The target is a nuclear transport factor 2 family protein from Pedobacter, possibly a single domain of it. The site spans its N-terminal tail, a helical face and the edge of a β-sheet. Every structure and every effect on binding described here comes from computational prediction, not measurement.

Target sequence: MSTILPNPRLNKVHDFNQAITLRFRGEISKADINEVSGSLHQDFIMVTPDGSVKKQEDLATWLPTVFGTKPGFSAVTGQFIVSYSADHMAIIVYHEMQKPPLATNNRRSNALFIADGEGKITWRHLQGTWL

Starting design, a 72-residue minibinder: SLLDEFREVVEEVLKEKPDLKIVKVEKGKDKYGNIVYVAYLKDKENVYAVIFTPPPTNPLVFFFELLKELLQ

Structure prediction before any mutation:
């Protein structure tokens, strides 16, 4: 996990988005991208801005296939808000902007992180809305 | 330095955002070995961060365009 920000959940958001960026650019190995999908909760759900539901297994199957498919892909994340925080869960709201070679995508996302009985933080849910 | 230039881009974007102020900017490195730039900004109610990984080409144009859209 990166140590860019004090809150480890924000670093997990960065690591996930950066790994995907590097995968699109053809700059991260299959083993490293499999580690990213493997770090998600086994019941992880992503609701895409189009309304599609992707499970952890769907991401684990999809991410290896996108190697080098967007050579100029860039992204920025920011405007992090901890909208809820408790001992065993937190909700992070953030803005994500992606710039593939031909178009810019802009979304606001919320992420649910949970902690297990040993305090390990896992990503449980992600939902985005187009801006 | 690119950090100094990043700060200048943030300052330029904030000219249109009088309620936002720079707390600091800094350079960091993520777990993949990439250099990242972080701007900590505040308004009356919140302090929040923007994390930015420069593209291989035209990083200042990229910073300006995306930061401006991010902060609208």
């Amino acid at each position: 996990m990166s140590t860019i920000l004090p809150n480890p959940r924000l670093n997990k958001v960065h690591d996930f988005n950066q790994a995907i960026t590097l995968r699109f650019r053809g700059e991260i190995s299959k083993a490293d991208i499999n580690e990213v999908s493997g770090s998600l909760h086994q019941d992880f759900i992503m609701v895409t801005p189009d309304g599609s539901v992707k499970k952890q297994e769907d991401l684990a199957t999809w991410l290896p296939t996108v190697f080098g498919t967007k050579p100029g892909f860039s992204a920025v994340t920011g405007q992090f808000i901890v909208s809820y925080s408790a001992d065993h869960m937190a909700i992070i709201v953030y803005h994500e902007m992606q710039k593939p070679p031909l178009a810019t995508n802009n979304r606001r996302s919320n992420a649910l992180f949970i902690a297990d009985g040993e305090g390990k933080i896992t990503w449980r849910h992600l939902q985005g809305t187009w801006l | 330095s690119l950090l100094d230039e990043f700060r200048e881009v943030v300052e330029e974007v904030l000219k249109e955002k009088p309620d936002l102020k720079i707390v600091k900017v800094e350079k960091g490195k993520d777990k993949y070995g990439n250099i990242v730039y972080v701007a900590y900004l505040k308004d009356k109610e919140n302090v929040y961060a923007v994390i930015f990984t420069p593209p291989p080409t035209n990083p200042l144009v990229f910073f300006f365009e995306l930061l401006k859209e991010l902060l609208q």

At the outset, the binder's third strand pairs with the target's backbone at Thr77 and Gln79. The loop after its first strand lies against the target helix around Asp15 and Gln18, and its second helix covers the target's sheet near Val76 and Met97. All mutations are in the binder, and each trial starts from the working design, the best found up to that point.

Trial 1 changes Tyr32 to Phe, Ile51 to Val and Phe52 to Leu. Loop residue Tyr32 hydrogen-bonds to the backbone of target Asp15 and rests on Asp15, Gln18, Ala19, Leu22 and Ile28. On the third strand, Ile51 touches target Leu5, His14 and Phe80, and Phe52 touches target Val76. Once these mutations are in the sequence, predicted affinity is higher, and this becomes the working design. Phe32 keeps the packing without the hydrogen bond, Val51 retains Leu5 and its backbone pairing with Thr77, and Leu52 still meets Val76. Binder Tyr40 gains target Pro6, while binder Glu65 loses a salt bridge to target Lys99. These contacts do not readily explain the gain.

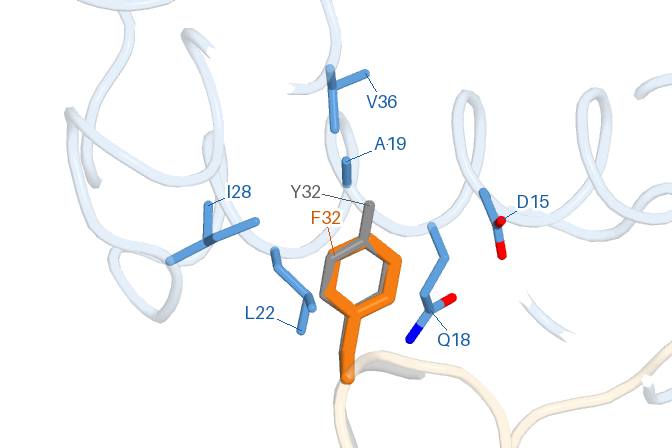
Tyr32 to Phe beside target Asp15, Gln18, Ala19, Leu22 and Ile28, with the old side chain gray, the new one orange and target residues blue. Only one of the repeated predictions is pictured each time, with dashes for its possible hydrogen bonds; only those that persist from model to model count as bonds in the text.

Trial 2 changes Tyr48 to Asn, Ala49 to Gly and Leu66 to Glu. In the third strand, Tyr48 lies against target Gln79 and Ile81, and Ala49 pairs with the Gln79 backbone. Helix residue Leu66 covers target Val76, Met97 and Lys99. Once these are introduced, the modelled interaction weakens sharply, and no reliable pose emerges. Glycine may loosen the pairing strand, and glutamate puts a charge on a largely nonpolar patch, but the effects cannot be separated.

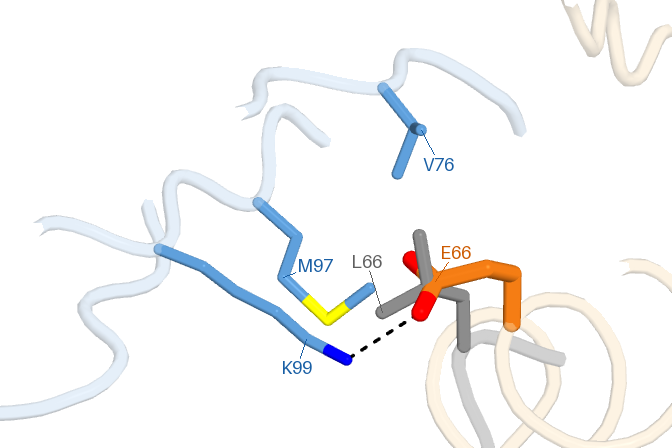
Leu66 to Glu, with target Val76, Met97 and Lys99.

Trial 3 changes Lys29 to Gln and Glu69 to Gln. First-strand Lys29 only grazes target Ile4, while helix residue Glu69 touches target Met97 and forms a salt bridge with Lys99. Put simply, the binder is predicted to stick about as tightly as before, and the working design stands. Gln69 keeps Met97 but gives up the salt bridge, which suggests that this charge pair contributes little.

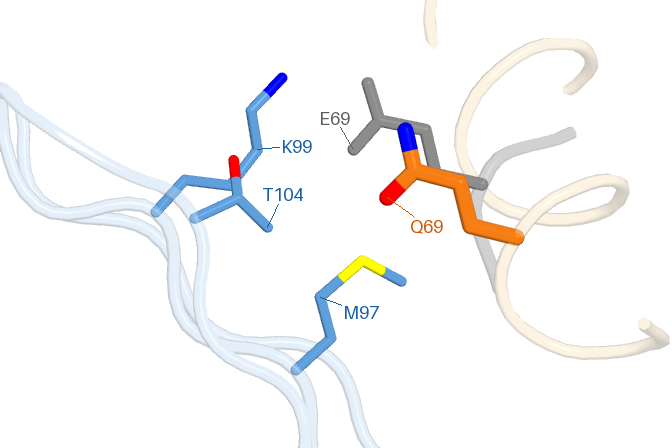
Glu69 to Gln, with target Met97, Lys99 and Thr104.

Trial 4 changes Glu26 to Asp and Val36 to Pro. Glu26, on the first strand, brushes target Ile4, and Val36, on the second, packs against it. Assuming the binder acquires both, the complex is expected to be less stable, and its pose becomes uncertain. Proline is the likelier cause, since it lacks the backbone NH that a strand uses to hold its sheet together.

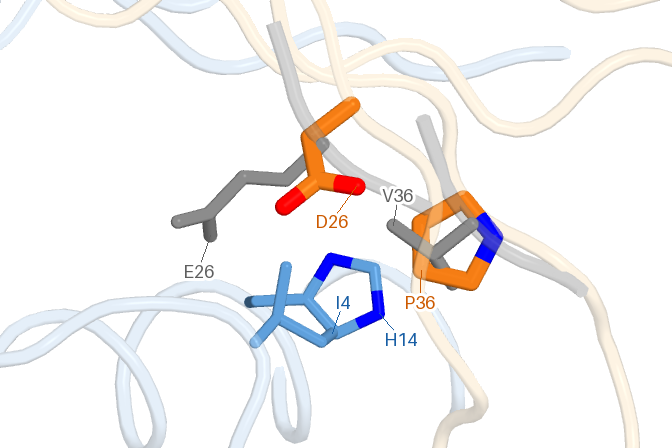
Val36 to Pro and Glu26 to Asp, with target Ile4 and His14.

Trial 5 changes Pro55 to His and Leu70 to Tyr. Pro55 sits in a loop without lasting target contact, and Leu70, near the end of the second helix, touches target His95. Predicted affinity for the target improves, and both mutations are carried forward. Tyr70 spreads over target Val76, Gly78, Gln79, His95 and Met97 and hydrogen-bonds to the backbone of Gly78 and His95. Glycine's lack of a side chain plausibly leaves room for the ring and exposes backbone to the hydroxyl. His55 finds no steady partner, so tyrosine is the more likely source of the gain, though it is not tested alone.

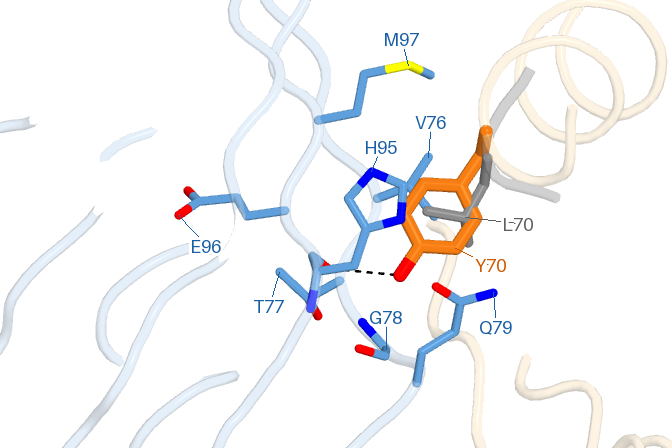
Leu70 to Tyr, with target Val76, Gly78, Gln79, His95 and Met97.

Trial 6 changes Asp30 to Gln, Phe32 to Arg, Ala49 to Leu and Leu66 to Val. Asp30, on the first strand, hydrogen-bonds to target His14 and Gln18, and Phe32 covers the target's helical patch around Ala19 and Leu22. Ala49 now also touches target Phe80, and Leu66 lies over target Val76 and Met97. Computed binding deteriorates greatly against the working design, with no dependable pose. Disturbing the loop, strand and helix contacts together leaves no single mutation to blame.

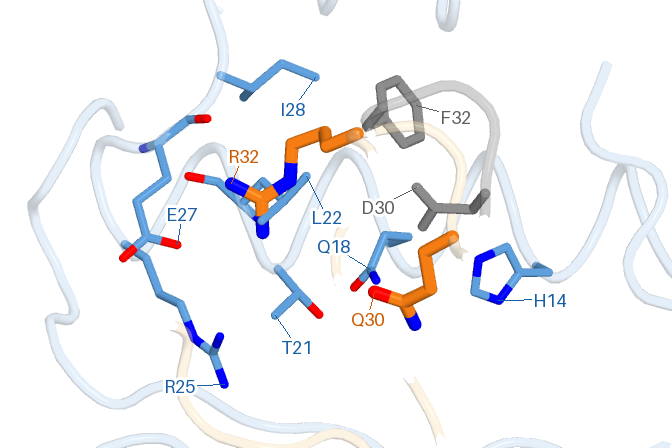
Phe32 to Arg and Asp30 to Gln, laid onto the earlier pose near target His14, Gln18, Leu22 and Ile28.

Trial 7 changes only Phe32 to Tyr, at the ring that contacts target Asp15, Gln18, Ala19, Leu22, Ile28 and Val36. With tyrosine in the sequence, predicted affinity is essentially unchanged, so the working design keeps Phe32. The hydrogen bond to the Asp15 backbone returns, and the ring trades target Val36 for target Asp32. The packing common to both rings appears to matter more than the hydroxyl.

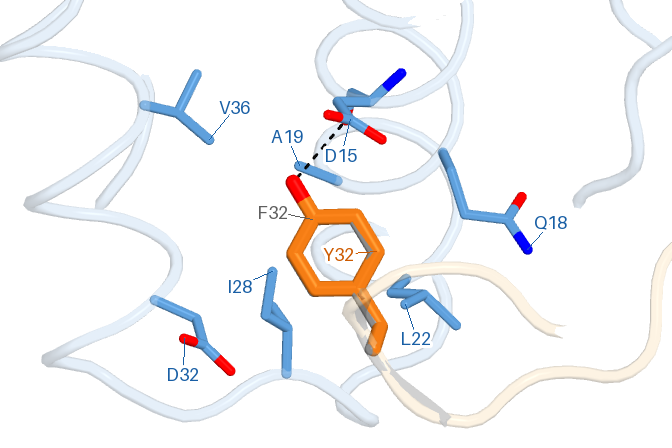
Phe32 to Tyr, with target Asp15, Ala19, Leu22, Ile28, Asp32 and Val36.

Trial 8 combines Phe32 to Tyr, on that same helical patch, with Tyr48 to Arg, where the old ring rests on target Gln79. Once the pair is introduced, the modelled interaction weakens, and the working design is retained. Arg48 still touches Gln79 and adds a hydrogen bond to it, while Tyr32 no longer reaches target Ile28. Because Tyr32 alone is neutral, the loss points to arginine. A flexible, charged side chain may support this strand less well than a ring does.

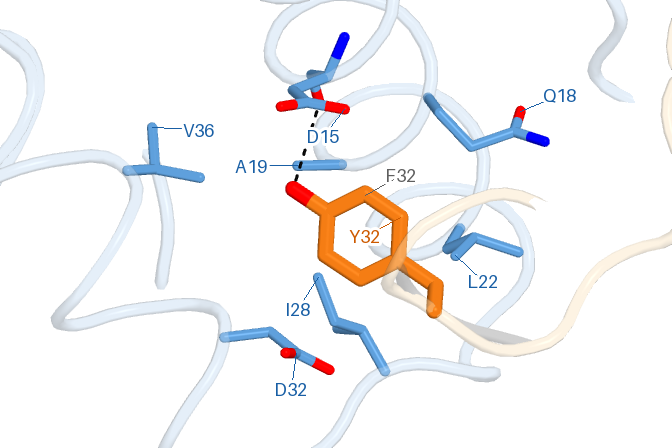
Phe32 to Tyr, with target Asp15, Gln18, Ala19, Leu22 and Ile28.

Trial 9 changes Phe32 to Asn, Val51 to Ile, Leu52 to Phe and Tyr70 to Asp. Phe32 covers the target's helical patch, Val51 and Leu52 touch target Leu5 and Val76 respectively, and Tyr70 lies over target Gly78 and His95. The binder is predicted to stick far less tightly, and it has no convincing placement. Ile51 and Phe52 are accommodated in the starting design, so replacing both rings with short polar side chains is the more plausible cause.

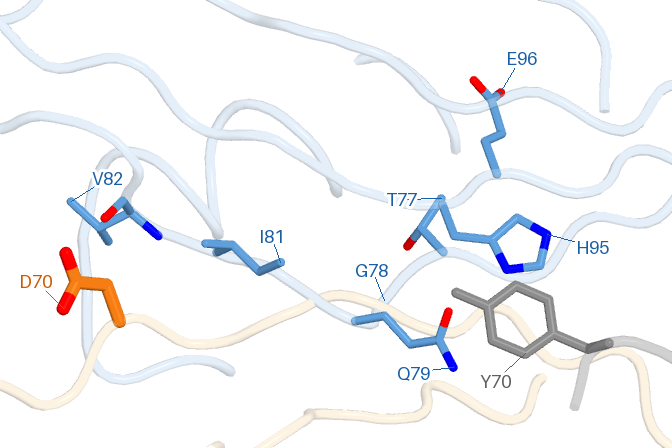
Tyr70 to Asp, laid onto the earlier pose near target Thr77, Gly78, Gln79 and His95.

Trial 10 changes Lys31 to Gln, Phe32 to Tyr, Leu52 to Val and Phe62 to Gln. Loop residue Lys31 touches target Met1 and Asp15, bonds through its backbone to Ser2 and forms a salt bridge with Glu35. Phe32 and Leu52 sit as before, and helix residue Phe62 has no persistent contact. With all four, the complex is expected to be more stable, and it becomes the working design. Gln31 exchanges the salt bridge for a hydrogen bond to the Met1 backbone, perhaps steadying the target's tail. Tyr32 regains its bond to target Asp15, Val52 only skims target Val76, and Gln62 has no steady partner. Tyr32 is neutral alone, but the credit cannot be divided among the rest.

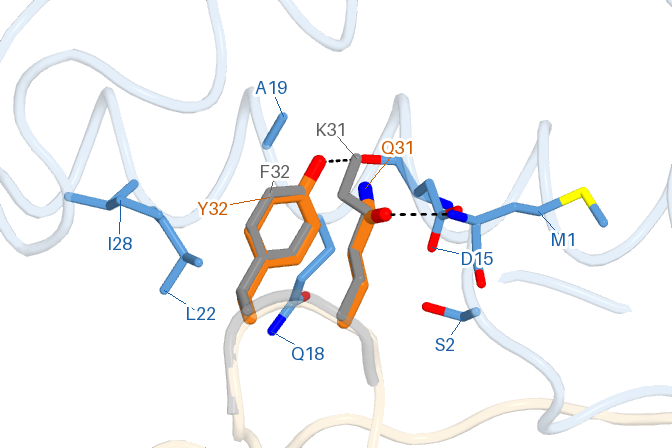
Phe32 to Tyr and Lys31 to Gln, with target Met1, Ser2, Asp15, Gln18 and Leu22.

Trial 11 changes Asn34 to Gln on the second strand, where asparagine scarcely reaches target Gln18 and Leu22. Predicted affinity improves, and the working design takes up the mutation. Gln34 packs against both residues, and binder Val52 settles back onto target Val76. The extra methylene probably closes a small gap while keeping an amide suited to this partly polar surface.

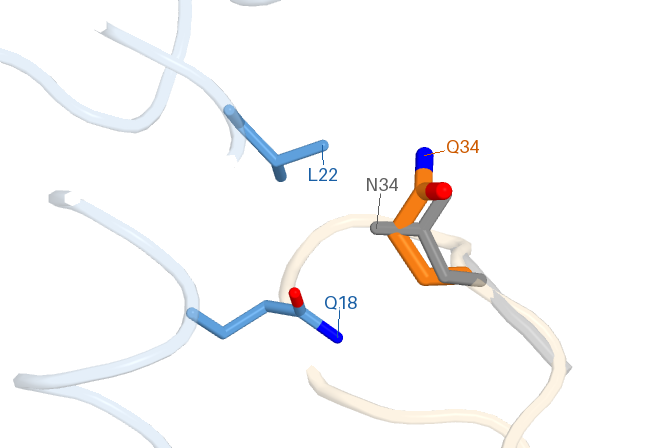
Asn34 to Gln, with target Gln18 and Leu22.

Trial 12 changes Tyr32 to Gln, Ala49 to Leu and Gln62 to Lys. Tyr32 occupies the target's helical patch, Ala49 pairs with target Gln79 beside Phe80, and Gln62 lightly touches target Ser74. Computed binding falls far below that of the working design, and the pose is unresolved. Glutamine probably cannot replace the ring's broad surface, and leucine may crowd the strand pairing.

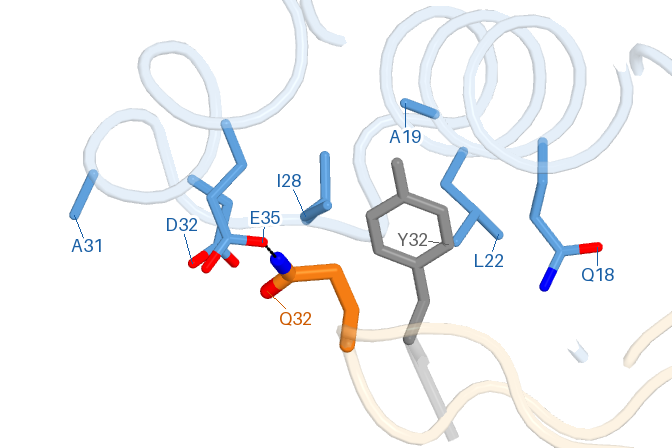
Tyr32 to Gln, with target Gln18, Ala19, Leu22, Ile28 and Glu35.

Trial 13 changes Gln31 to Lys and Tyr70 to Glu. Gln31 hydrogen-bonds to target Met1, Ser2 and Asp15, and Tyr70 to the target backbone at Gly78 and His95. Once both are in the sequence, predicted affinity is much lower. The binder shifts, taking Glu70 off the sheet to target Pro6 and Asn7. Lys31 recovers its salt bridge with target Glu35, but binder Asp30 loses target His14 and Tyr32 loses its hydrogen bond. Earlier working designs tolerate Lys31, so the loss of Tyr70 is the likelier trigger.

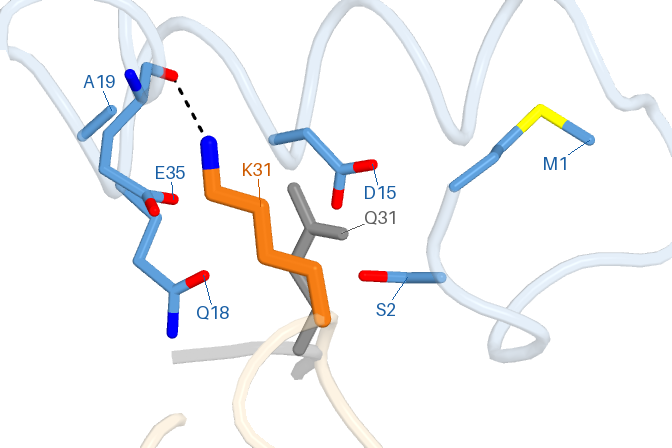
Gln31 to Lys, with target Met1, Ser2, Asp15 and Glu35.

Trial 14 changes Tyr32 to Ser, Gln34 to Leu, Val47 to Ala and Glu69 to Arg. Tyr32 and Gln34 share target Gln18 and Leu22, third-strand Val47 makes no regular contact, and Glu69 meets target Met97, Thr104 and Lys99. Once these are introduced, the modelled interaction weakens severely, leaving no trustworthy pose. Serine would leave the helical patch uncovered, and arginine could repel Lys99; either may contribute.

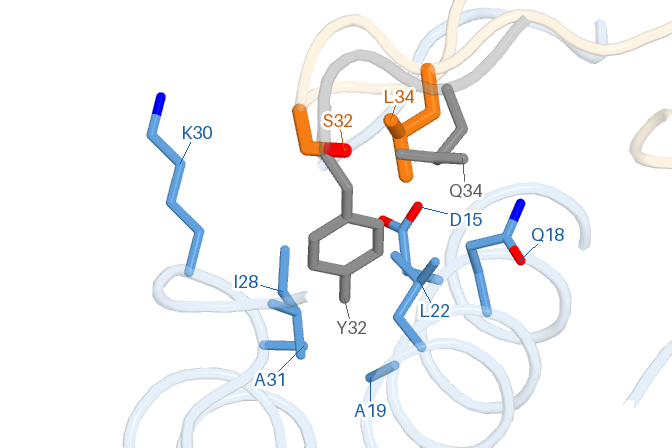
Tyr32 to Ser and Gln34 to Leu, laid onto the earlier pose near target Gln18, Ala19, Leu22 and Ile28.

Trial 15 changes Tyr48 to His and Ala49 to His, where the old residues meet target Gln79 and Phe80. Put simply, the binder is predicted to stick less tightly. His48 nearly loses Gln79, while His49 keeps the backbone pairing and touches target Leu5, Pro6 and Phe80. The added contacts bring no net benefit, perhaps because a polar ring suits that nonpolar corner poorly, or because position 48 loses its packing.

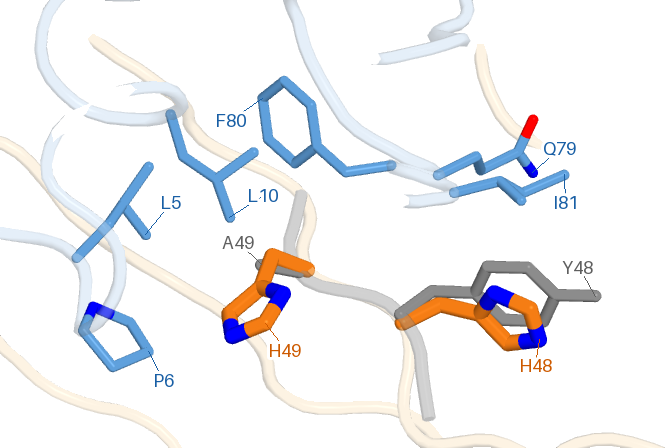
Ala49 to His and Tyr48 to His, with target Leu5, Pro6, Gln79 and Phe80.

Trial 16 changes Ala49 to Ser, His55 to Tyr and Tyr70 to Ser. Ala49 adjoins target Phe80, His55 now rests on target Arg25 and Gly72, and Tyr70 spans the target's sheet from Val76 to Met97. Assuming the binder acquires all three, the complex is expected to be far less stable, and no pose can be assigned with confidence. Serine at 70 keeps a hydroxyl but lacks the ring's reach and surface, a likely though unisolated cause.

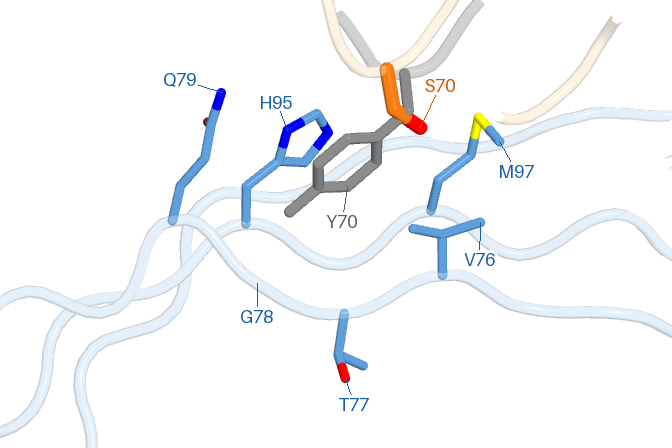
Tyr70 to Ser, laid onto the earlier pose near target Val76, Gly78, His95 and Met97.

The best design overall comes from trial 11. It has a confidently modelled interface and is predicted to bind far better than the start, from which it differs by Gln31, Gln34, Val51, Val52, His55, Gln62 and Tyr70.

Final design: SLLDEFREVVEEVLKEKPDLKIVKVEKGKDQYGQIVYVAYLKDKENVYAVVVTPHPTNPLVQFFELLKEYLQ

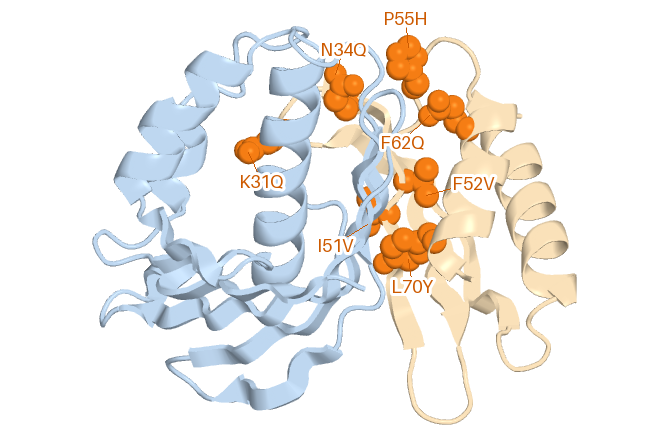
The whole final complex, with the target pale blue, the binder pale orange and the side chains that differ from the start as orange spheres.

Against this target, the predictions favor a paired strand flanked by two aromatic anchors. Binder position 32 takes Phe or Tyr over target Ala19, Leu22 and Ile28, and position 70 favors Tyr, which packs over target Gly78 and His95 and bonds to their backbone. Between them, binder Ala49 and Val51 pair with target Gln79 and Thr77, supported by Tyr48 and a nonpolar residue at 52. Glutamine at 34 is the one gain shown in isolation. The best design also holds Asp30 and Gln31 against the target's helix and tail, and Leu66 over target Val76 and Met97, whereas the salt bridges from positions 31 and 69 appear dispensable.

The predictions disfavor nonaromatic polar or charged residues at either anchor, proline in the second strand, arginine at 48 and departures from alanine at 49, although most of that evidence comes from combined mutations.